# Mutating a nanobody against a Eubacteriales acyltransferase

This site on an acyltransferase from Eubacteriales asks a binder to handle two kinds of chemistry at once. A helix mixes hydrophobic side chains with charged ones, while the strand beside it offers backbone groups for hydrogen bonding. All structures here are computed rather than measured, as is every verdict on whether a mutation strengthens, weakens or maintains binding.

Target sequence: MPMTEDYFRILKEIFGENLGENSIVNAPIQGACIDNVKIGKNVFINSNTLFMARGGITIEDDVQIAANCQLLSNNNDPYER

Starting nanobody: QVQLVESGGGLVQAGDSLTLSCAASGRTFSIRVMGWFRQHPGKEREFVASIRWSSGSTYYADSVKGRFTISRDDVKNMVYLQMNSLKPEDTAVYYCAALTLLREGGFNSINMYWGQGTQVTVSS

Structure prediction before any mutation:
């Protein structure tokens, strides 16, 4: 519970309203323009994800992303679903 | 970007006390929470105690409440675990952990850093 609640608070600090209900993003997390990342409901994103989101990234509801993935956009969202 | 070094582990008798120390170095300004976990032989790592860096608020696992105390020195970037009334079931490798948030310009990084661990063995 403890460090988990602090972790969630930090997630809300960087994702804000773009983090959908019941979604989990495991650390480590790195990225540019993370405010351009929209994460739907019931999403699970495993550890060591890189978000390079200059062009926007939308992750639809119920998506699961394995560890060590790189999500890259310039002016297009490669993972829009 | 943050390194953690534990010290203070060893072999003690049941009922003894022991203080673990963890020194943080590197980009320590990014630290939001520090804490201790432990791993018993053949088991998964479990939470022991944590301290929120900004407020000094502390949290403890039920199994150690009243016996263990986490504290910090935010000038030296040290965290301590005072372990009193030690029991054989406290035998484990103890790991220091740091939860960090780095915000530089438009780049964000959330990380969990771990020390190498220090063995605590409590014999009856």
């Amino acid at each position: 519970m403890p460090m988990t609640e602090d972790y969630f608070r930090i997630l809300k600090e960087i994702f804000g309203e773009n983090l959908g209900e019941n979604s989990i993003v495991n650390a480590p997390i790195q990225g540019a323009c993370i405010d351009n990342v929209k994460i739907g409901k019931n999403v699970f994103i495993n550890s060591n994800t890189l978000f390079m989101a200059r062009g926007g990234i939308t992750i639809e509801d119920d998506v699961q992303i394995a560890a060590n993935c790189q999500l890259l956009s310039n002016n297009n969202d490669p993972y829009e679903r | 970007q943050v390194q953690l070094v534990e010290s203070g582990g060893g072999l003690v008798q049941a009922g003894d006390s022991l203080t673990l120390s963890c020194a943080a170095s590197g980009r320590t300004f990014s630290i939001r929470v520090m804490g201790w976990f432990r791993q018993h032989p053949g088991k998964e790592r479990e939470f022991v105690a944590s301290i929120r860096w900004s407020s000094g608020s502390t949290y403890y696992a039920d199994s150690v409440k009243g016996r263990f105390t986490i504290s910090r020195d935010d000038v030296k970037n040290m965290v301590y675990l005072q372990m009193n009334s030690l029991k054989p079931e406290d035998t484990a490798v103890y790991y220091c952990a740091a939860l960090t948030l780095l915000r530089e310009g438009g780049f964000n990084s959330i990380n969990m850093y771990w020390g190498q661990g220090t063995q605590v063995t409590v014999s009856s």

Numbering runs sequentially along each chain, without an antibody scheme. In the starting model, the nanobody's CDR1 and CDR2 meet the target's N-terminal helix, and CDR3 reaches from that helix to the strand containing target I29 to A32. Mutations are always in the binder, and each mutant is built on and compared with the incumbent, the best design so far.

## L101->I/R103->E

This CDR3 double mutant is predicted to bind more weakly. In the incumbent, L101 rests on target I10 and I14, and R103 forms a salt bridge with target E13. The mutant cannot be placed reliably. Putting an acid opposite E13 plausibly turns attraction into repulsion, but the altered branching at 101 may also contribute.

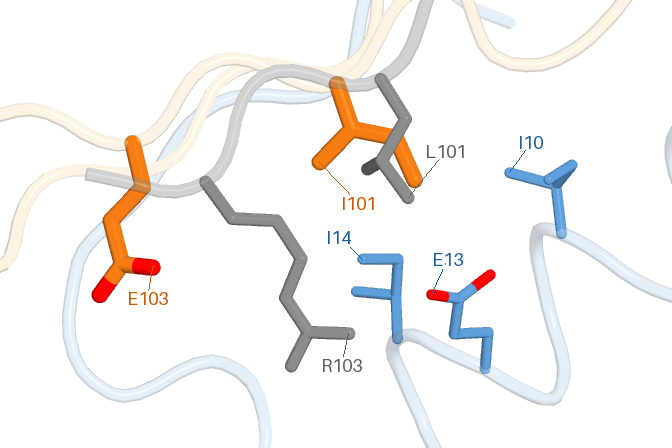
L101->I/R103->E near target I10, E13 and I14, with old side chains in gray, new ones in orange and target residues in blue. Only one of the repeated predictions is pictured each time, with dashes for its possible hydrogen bonds; the text counts only contacts that most of the models share.

## I110->E

The calculation strongly disfavors this mutation. I110 of CDR3 nestles among target Y7, I10, I14 and I29, and makes a backbone hydrogen bond to I29. No dependable complex emerges with glutamate, probably because a carboxylate would have to shed water to enter such hydrophobic surroundings.

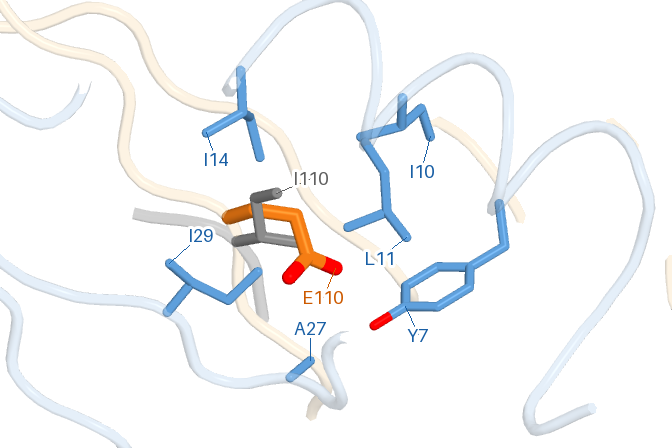
I110->E among target Y7, I10, L11, I14, A27 and I29.

## L99->F/F107->T

Much weaker binding is predicted for this pair of CDR3 mutations. L99 lies against target D6, Y7 and I10, while F107 covers target Q30, G31 and A32. The mutant's pose is uncertain. A ring at 99 could crowd the helix, and threonine at 107 would cover less strand, but the two effects cannot be separated.

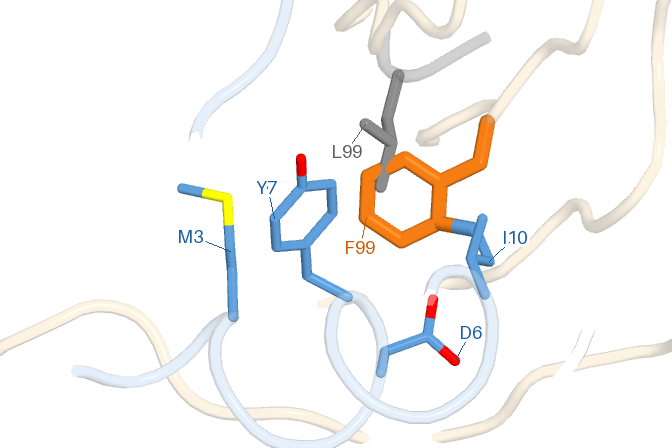
L99->F beside target M3, D6, Y7 and I10.

## Y59->Q

Predicted binding is essentially unchanged, and the incumbent stays. Y59 of CDR2 leans on target P2, whereas glutamine only grazes target E5 and D6. Small gains elsewhere, including binder F47 against target M3 and a hydrogen bond from binder R103 to the backbone of target E13, may offset the lost contact. The ring appears dispensable.

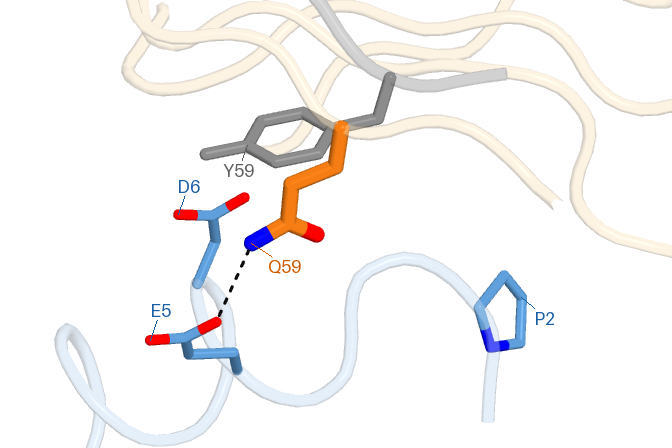
Y59->Q near target P2, E5 and D6.

## F107->G

This mutant is disfavored by the calculation. It removes the CDR3 ring that lies over target Q30, G31 and A32, and the model no longer settles on a pose. Lost packing is a likely cause, although glycine may also loosen the loop.

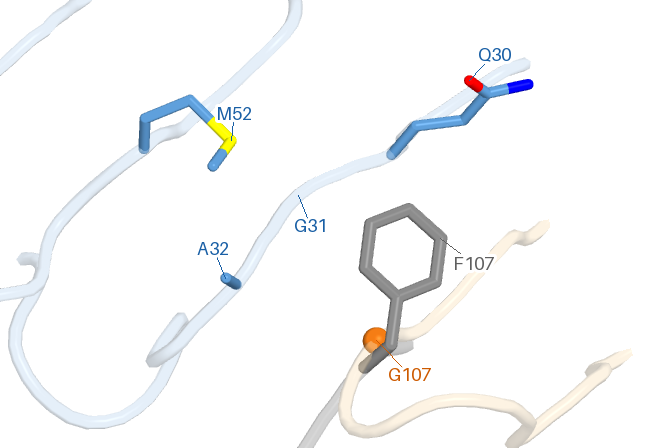
F107->G beside target Q30, G31, A32 and M52.

## N111->I

The calculation has no real preference here, so N111 remains. This CDR3 asparagine hardly reaches target P28. Isoleucine makes fuller contact with it, and binder R103 gains a hydrogen bond to the backbone of target E13. Extra hydrophobic contact at this edge seems to offer little.

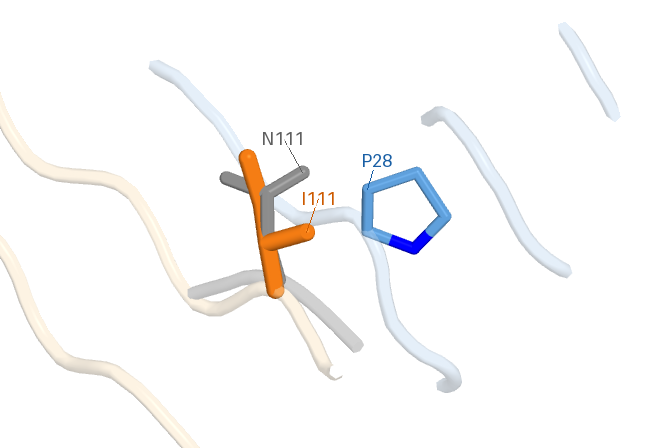
N111->I next to target P28.

## L99->M/N111->V

The double mutant is predicted to bind more weakly. It replaces the leucine on target D6, Y7 and I10 and the asparagine near target P28, leaving no trustworthy pose. Since 111 accepts the similarly branched isoleucine, suspicion falls on the more flexible methionine at 99, though neither mutation is tested alone.

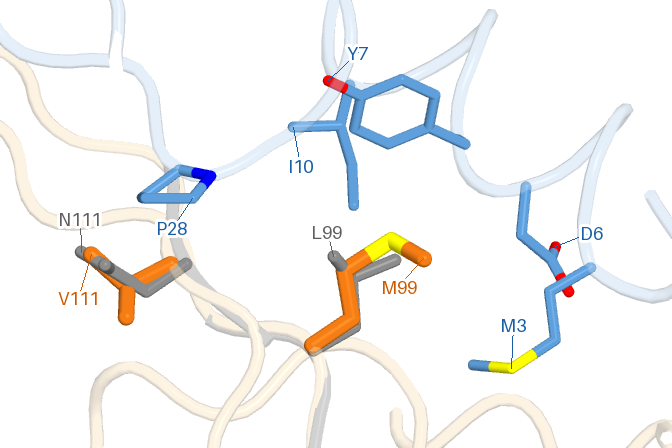
L99->M/N111->V with target M3, D6, Y7, I10 and P28.

## R52->Y

Tyrosine at this CDR2 position is disfavored by the calculation. R52 forms a salt bridge with target D6 while sitting close to the like charge of target R9. The mutant's placement is unresolved. Tyrosine removes both charge interactions, and the result suggests that the bridge is worth more than the repulsion costs.

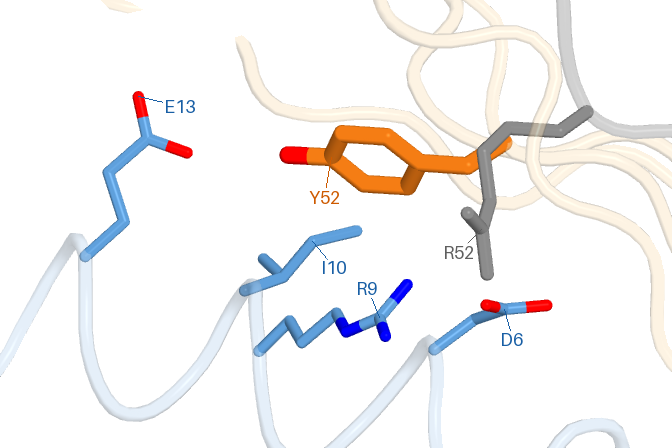
R52->Y near target D6, R9, I10 and E13.

## V33->A

Weaker binding is predicted for this mutant. V33 of CDR1 sits against target M3 and D6, and with alanine the complex cannot be modelled with confidence. Removing the two methyl groups probably leaves a gap against the start of the helix.

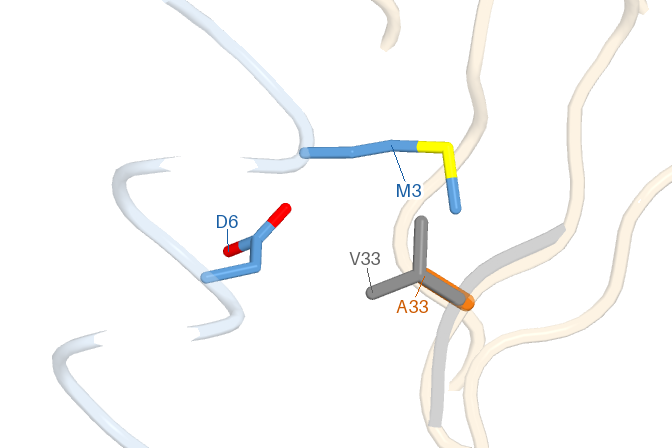
V33->A laid onto the earlier design's pose, beside target M3 and D6.

## N108->D

This mutant is predicted to bind more tightly and becomes the incumbent. Both asparagine and aspartate at this CDR3 position make the same backbone hydrogen bond with target G31, so the contacts do not explain the gain. The side chains are nearly identical in shape, which points tentatively to an effect of charge or loop conformation.

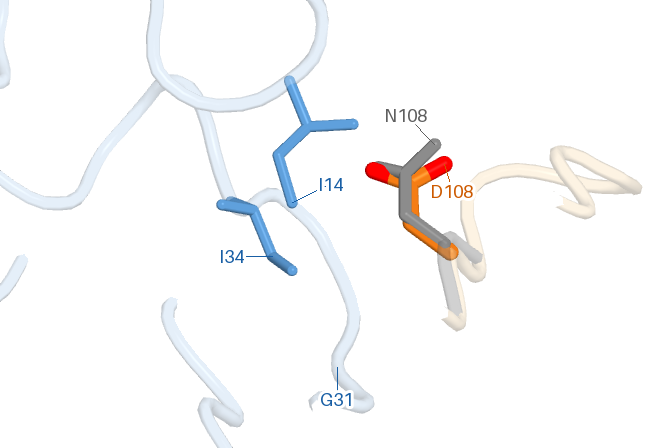
N108->D near target I14, G31 and I34.

## F107->S

The calculation disfavors serine here. In the new incumbent, F107 spreads over target Q30, G31, A32 and L50, while serine only brushes G31. Binder D108 picks up contact with target I34, evidently too little to compensate. Together with the glycine mutant, this suggests that 107 needs a broad side chain.

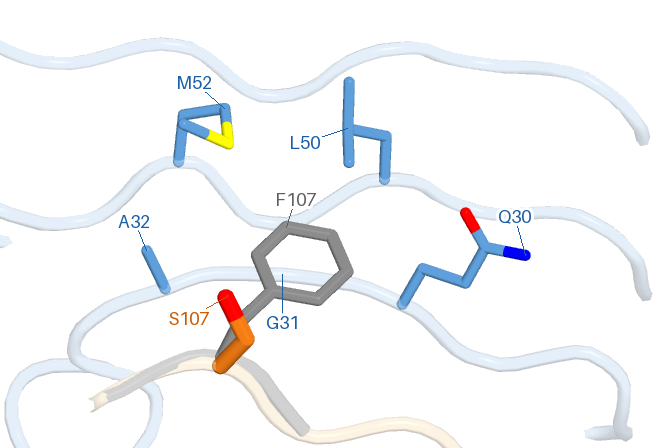
F107->S beside target Q30, G31, A32, L50 and M52.

## N111->P

Proline is predicted to weaken binding greatly. N111 has only a glancing contact with target P28, yet the mutant yields no credible pose. Because isoleucine is tolerated, the likely problem is the backbone: proline restricts its geometry right beside binder I110, which hydrogen-bonds to target I29.

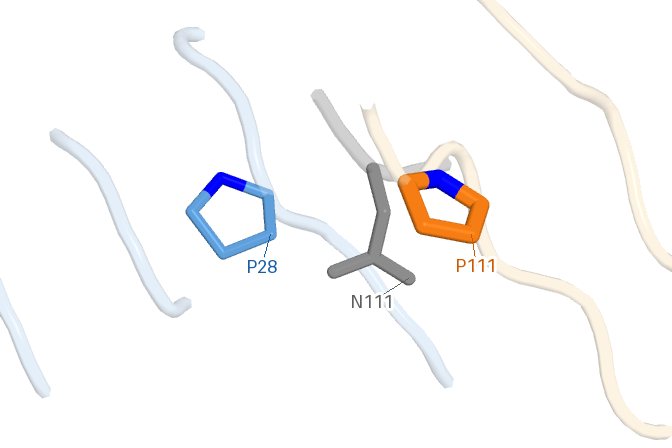
N111->P next to target P28.

## Y59->Q/M112->H

This pair is favored by the calculation, and both mutations carry forward. In the incumbent's model, Y59 only skims target D6, while the new glutamine rests on target P2. In CDR3, M112 contacts target M3, but histidine finds no consistent partner. Binder F47 also loses its packing on target M1, and binder R52 its packing on target D6.

These contacts do not account for the improvement. Y59->Q alone is neutral in the starting design, but that background lacks D108, so the credit cannot simply go to histidine.

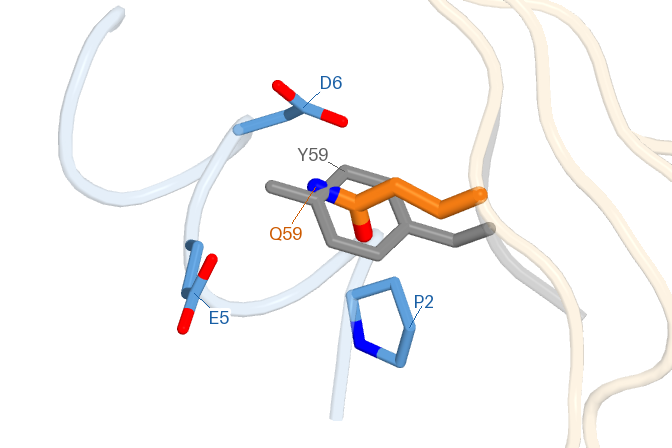
Y59->Q near target P2, E5 and D6.

## D108->N

The reversion is predicted to bind more weakly. Asparagine keeps the backbone hydrogen bond to target G31 and adds contact with target I14, while binder L101 loses contact with target E13. The preference for aspartate thus holds in a second background, although its structural basis remains unclear.

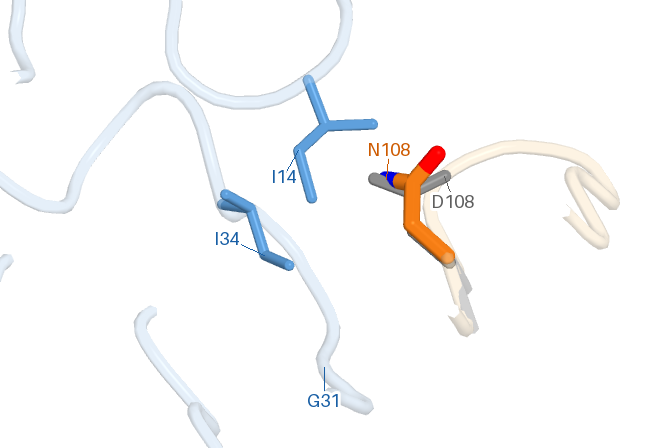
D108->N near target I14, G31 and I34.

## L101->M/S109->L

The calculation strongly disfavors this CDR3 pair. L101 lies across target I10, E13 and I14, and S109 sits just within reach of target I29 and Q30. No reliable arrangement is found for the mutant. Methionine may fit the helix less well, or leucine may crowd the strand, and either could unsettle the loop.

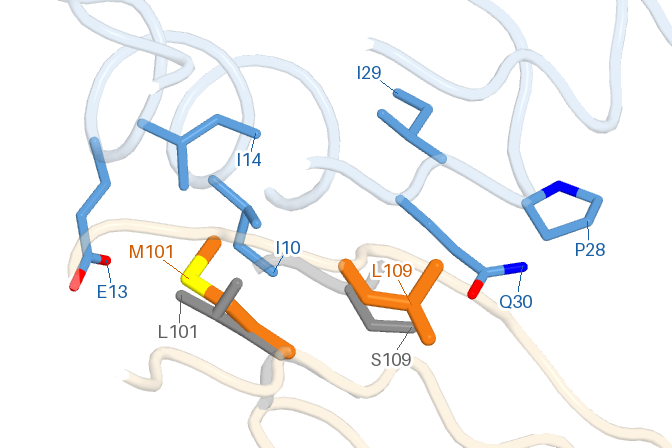
L101->M/S109->L laid onto the earlier design's pose, with target I10, E13, I14, P28, I29 and Q30.

## I110->V

Tighter binding is predicted, making this mutant the incumbent. Valine keeps the packing on target I10 and I29 and the backbone hydrogen bond to I29, but gives up isoleucine's contacts with target Y7 and I14. Binder R52 regains its packing on target D6. Unlike glutamate, valine preserves the hydrophobic character, and its smaller size may let the loop seat more comfortably.

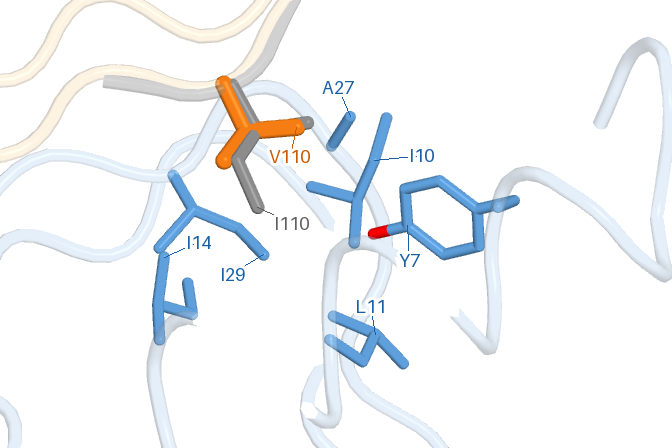
I110->V among target Y7, I10, L11, I14, A27 and I29.

## Q59->Y/D108->N

This double reversion is predicted to bind far more weakly. In the incumbent, Q59 now hydrogen-bonds to target E5, and tyrosine trades that bond for contact with target M1. Residue 108 keeps its backbone bond to target G31 but shifts its packing from target I14 to I34. Binder V110 and H112 gain contact with target Y7, while binder L99 loses target M3.

The earlier cost of D108->N suggests that it contributes here, and losing the bond to E5 may add to the drop.

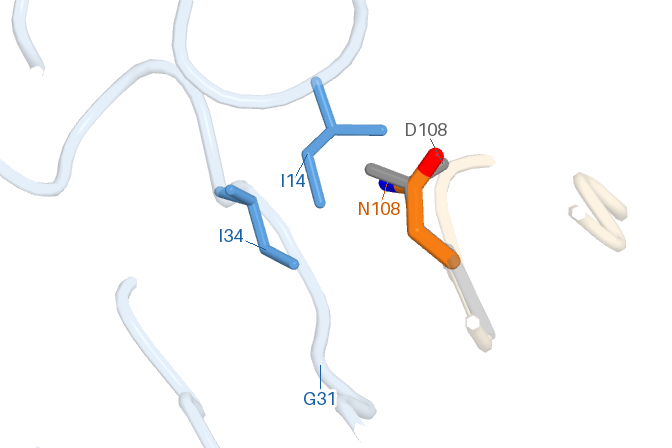
D108->N with target I14, G31 and I34.

## S50->F/S109->M

This mutant is strongly disfavored by the calculation. S50 of CDR2 sits against target M3, and S109 lies at the margin of target I29 and Q30. With both enlarged, the binder's position becomes uncertain. Crowding is a reasonable guess, but it cannot be assigned to either site.

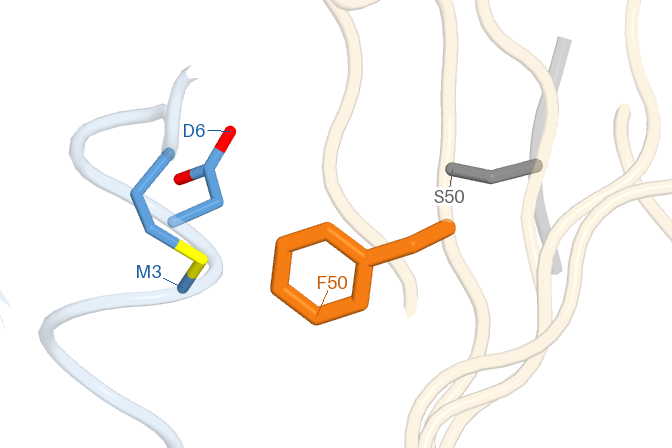
S50->F beside target M3 and D6.

## Q59->K

Lysine leaves predicted binding about the same, so Q59 stays. Salt bridges to target E5 and D6 replace the hydrogen bond to E5. Binder D108 gains contact with target I34, while binder R52 loses packing on D6. The new bridges may be worth little if exposed to water, or lysine may compete with R52 for the same acid.

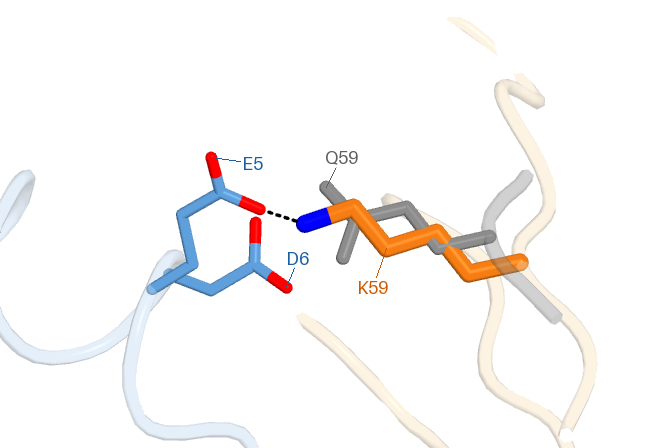
Q59->K near target E5 and D6.

## The final design

The best design carries Y59->Q/N108->D/I110->V/M112->H. It is predicted to bind much more tightly than the starting nanobody, and its interface is modelled with confidence.

Final nanobody: QVQLVESGGGLVQAGDSLTLSCAASGRTFSIRVMGWFRQHPGKEREFVASIRWSSGSTQYADSVKGRFTISRDDVKNMVYLQMNSLKPEDTAVYYCAALTLLREGGFDSVNHYWGQGTQVTVSS

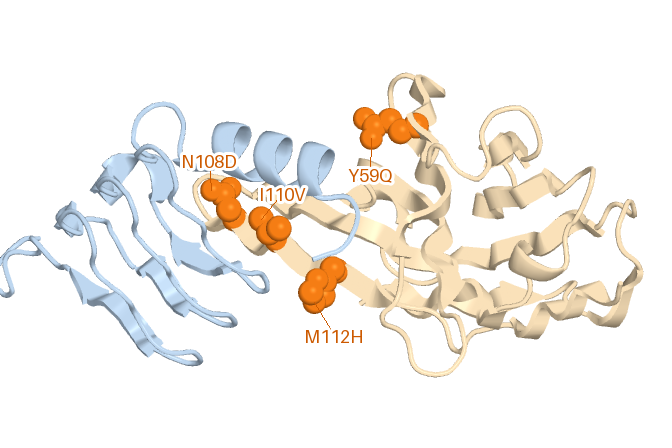
The whole final complex, with the target in pale blue, the binder in pale orange and side chains that differ from the start as orange spheres.

## What this target wants from a binder

Along the helix, the predictions favor moderately sized hydrophobic side chains: binder V33 against target M3 and D6, L99 against target M3, D6, Y7 and I10, and L101 against target I10 and I14. The case for the leucines rests on double mutants and is less certain. Binder R52 pairs with target D6, and binder R32 and R103 with target E13, though only R52 is tested alone.

Along the strand, the modelled interface uses backbone hydrogen bonds from binder G106, D108 and V110 to target C33, G31 and I29. The calculation favors a broad side chain such as phenylalanine at binder 107, aspartate over asparagine at 108, and a compact hydrophobe at 110, where valine is preferred to isoleucine. Binder 59 accepts glutamine or lysine, and H112 is supported only in combination with Q59.

The predictions argue against burying an acid at binder 110, putting proline at 111, shrinking 33 or 107, and replacing R52 with tyrosine. Enlarging S50 or S109 and making 103 acidic also look risky, though each appears only alongside another mutation. Added contacts at 59 and 111 do not by themselves improve predicted binding.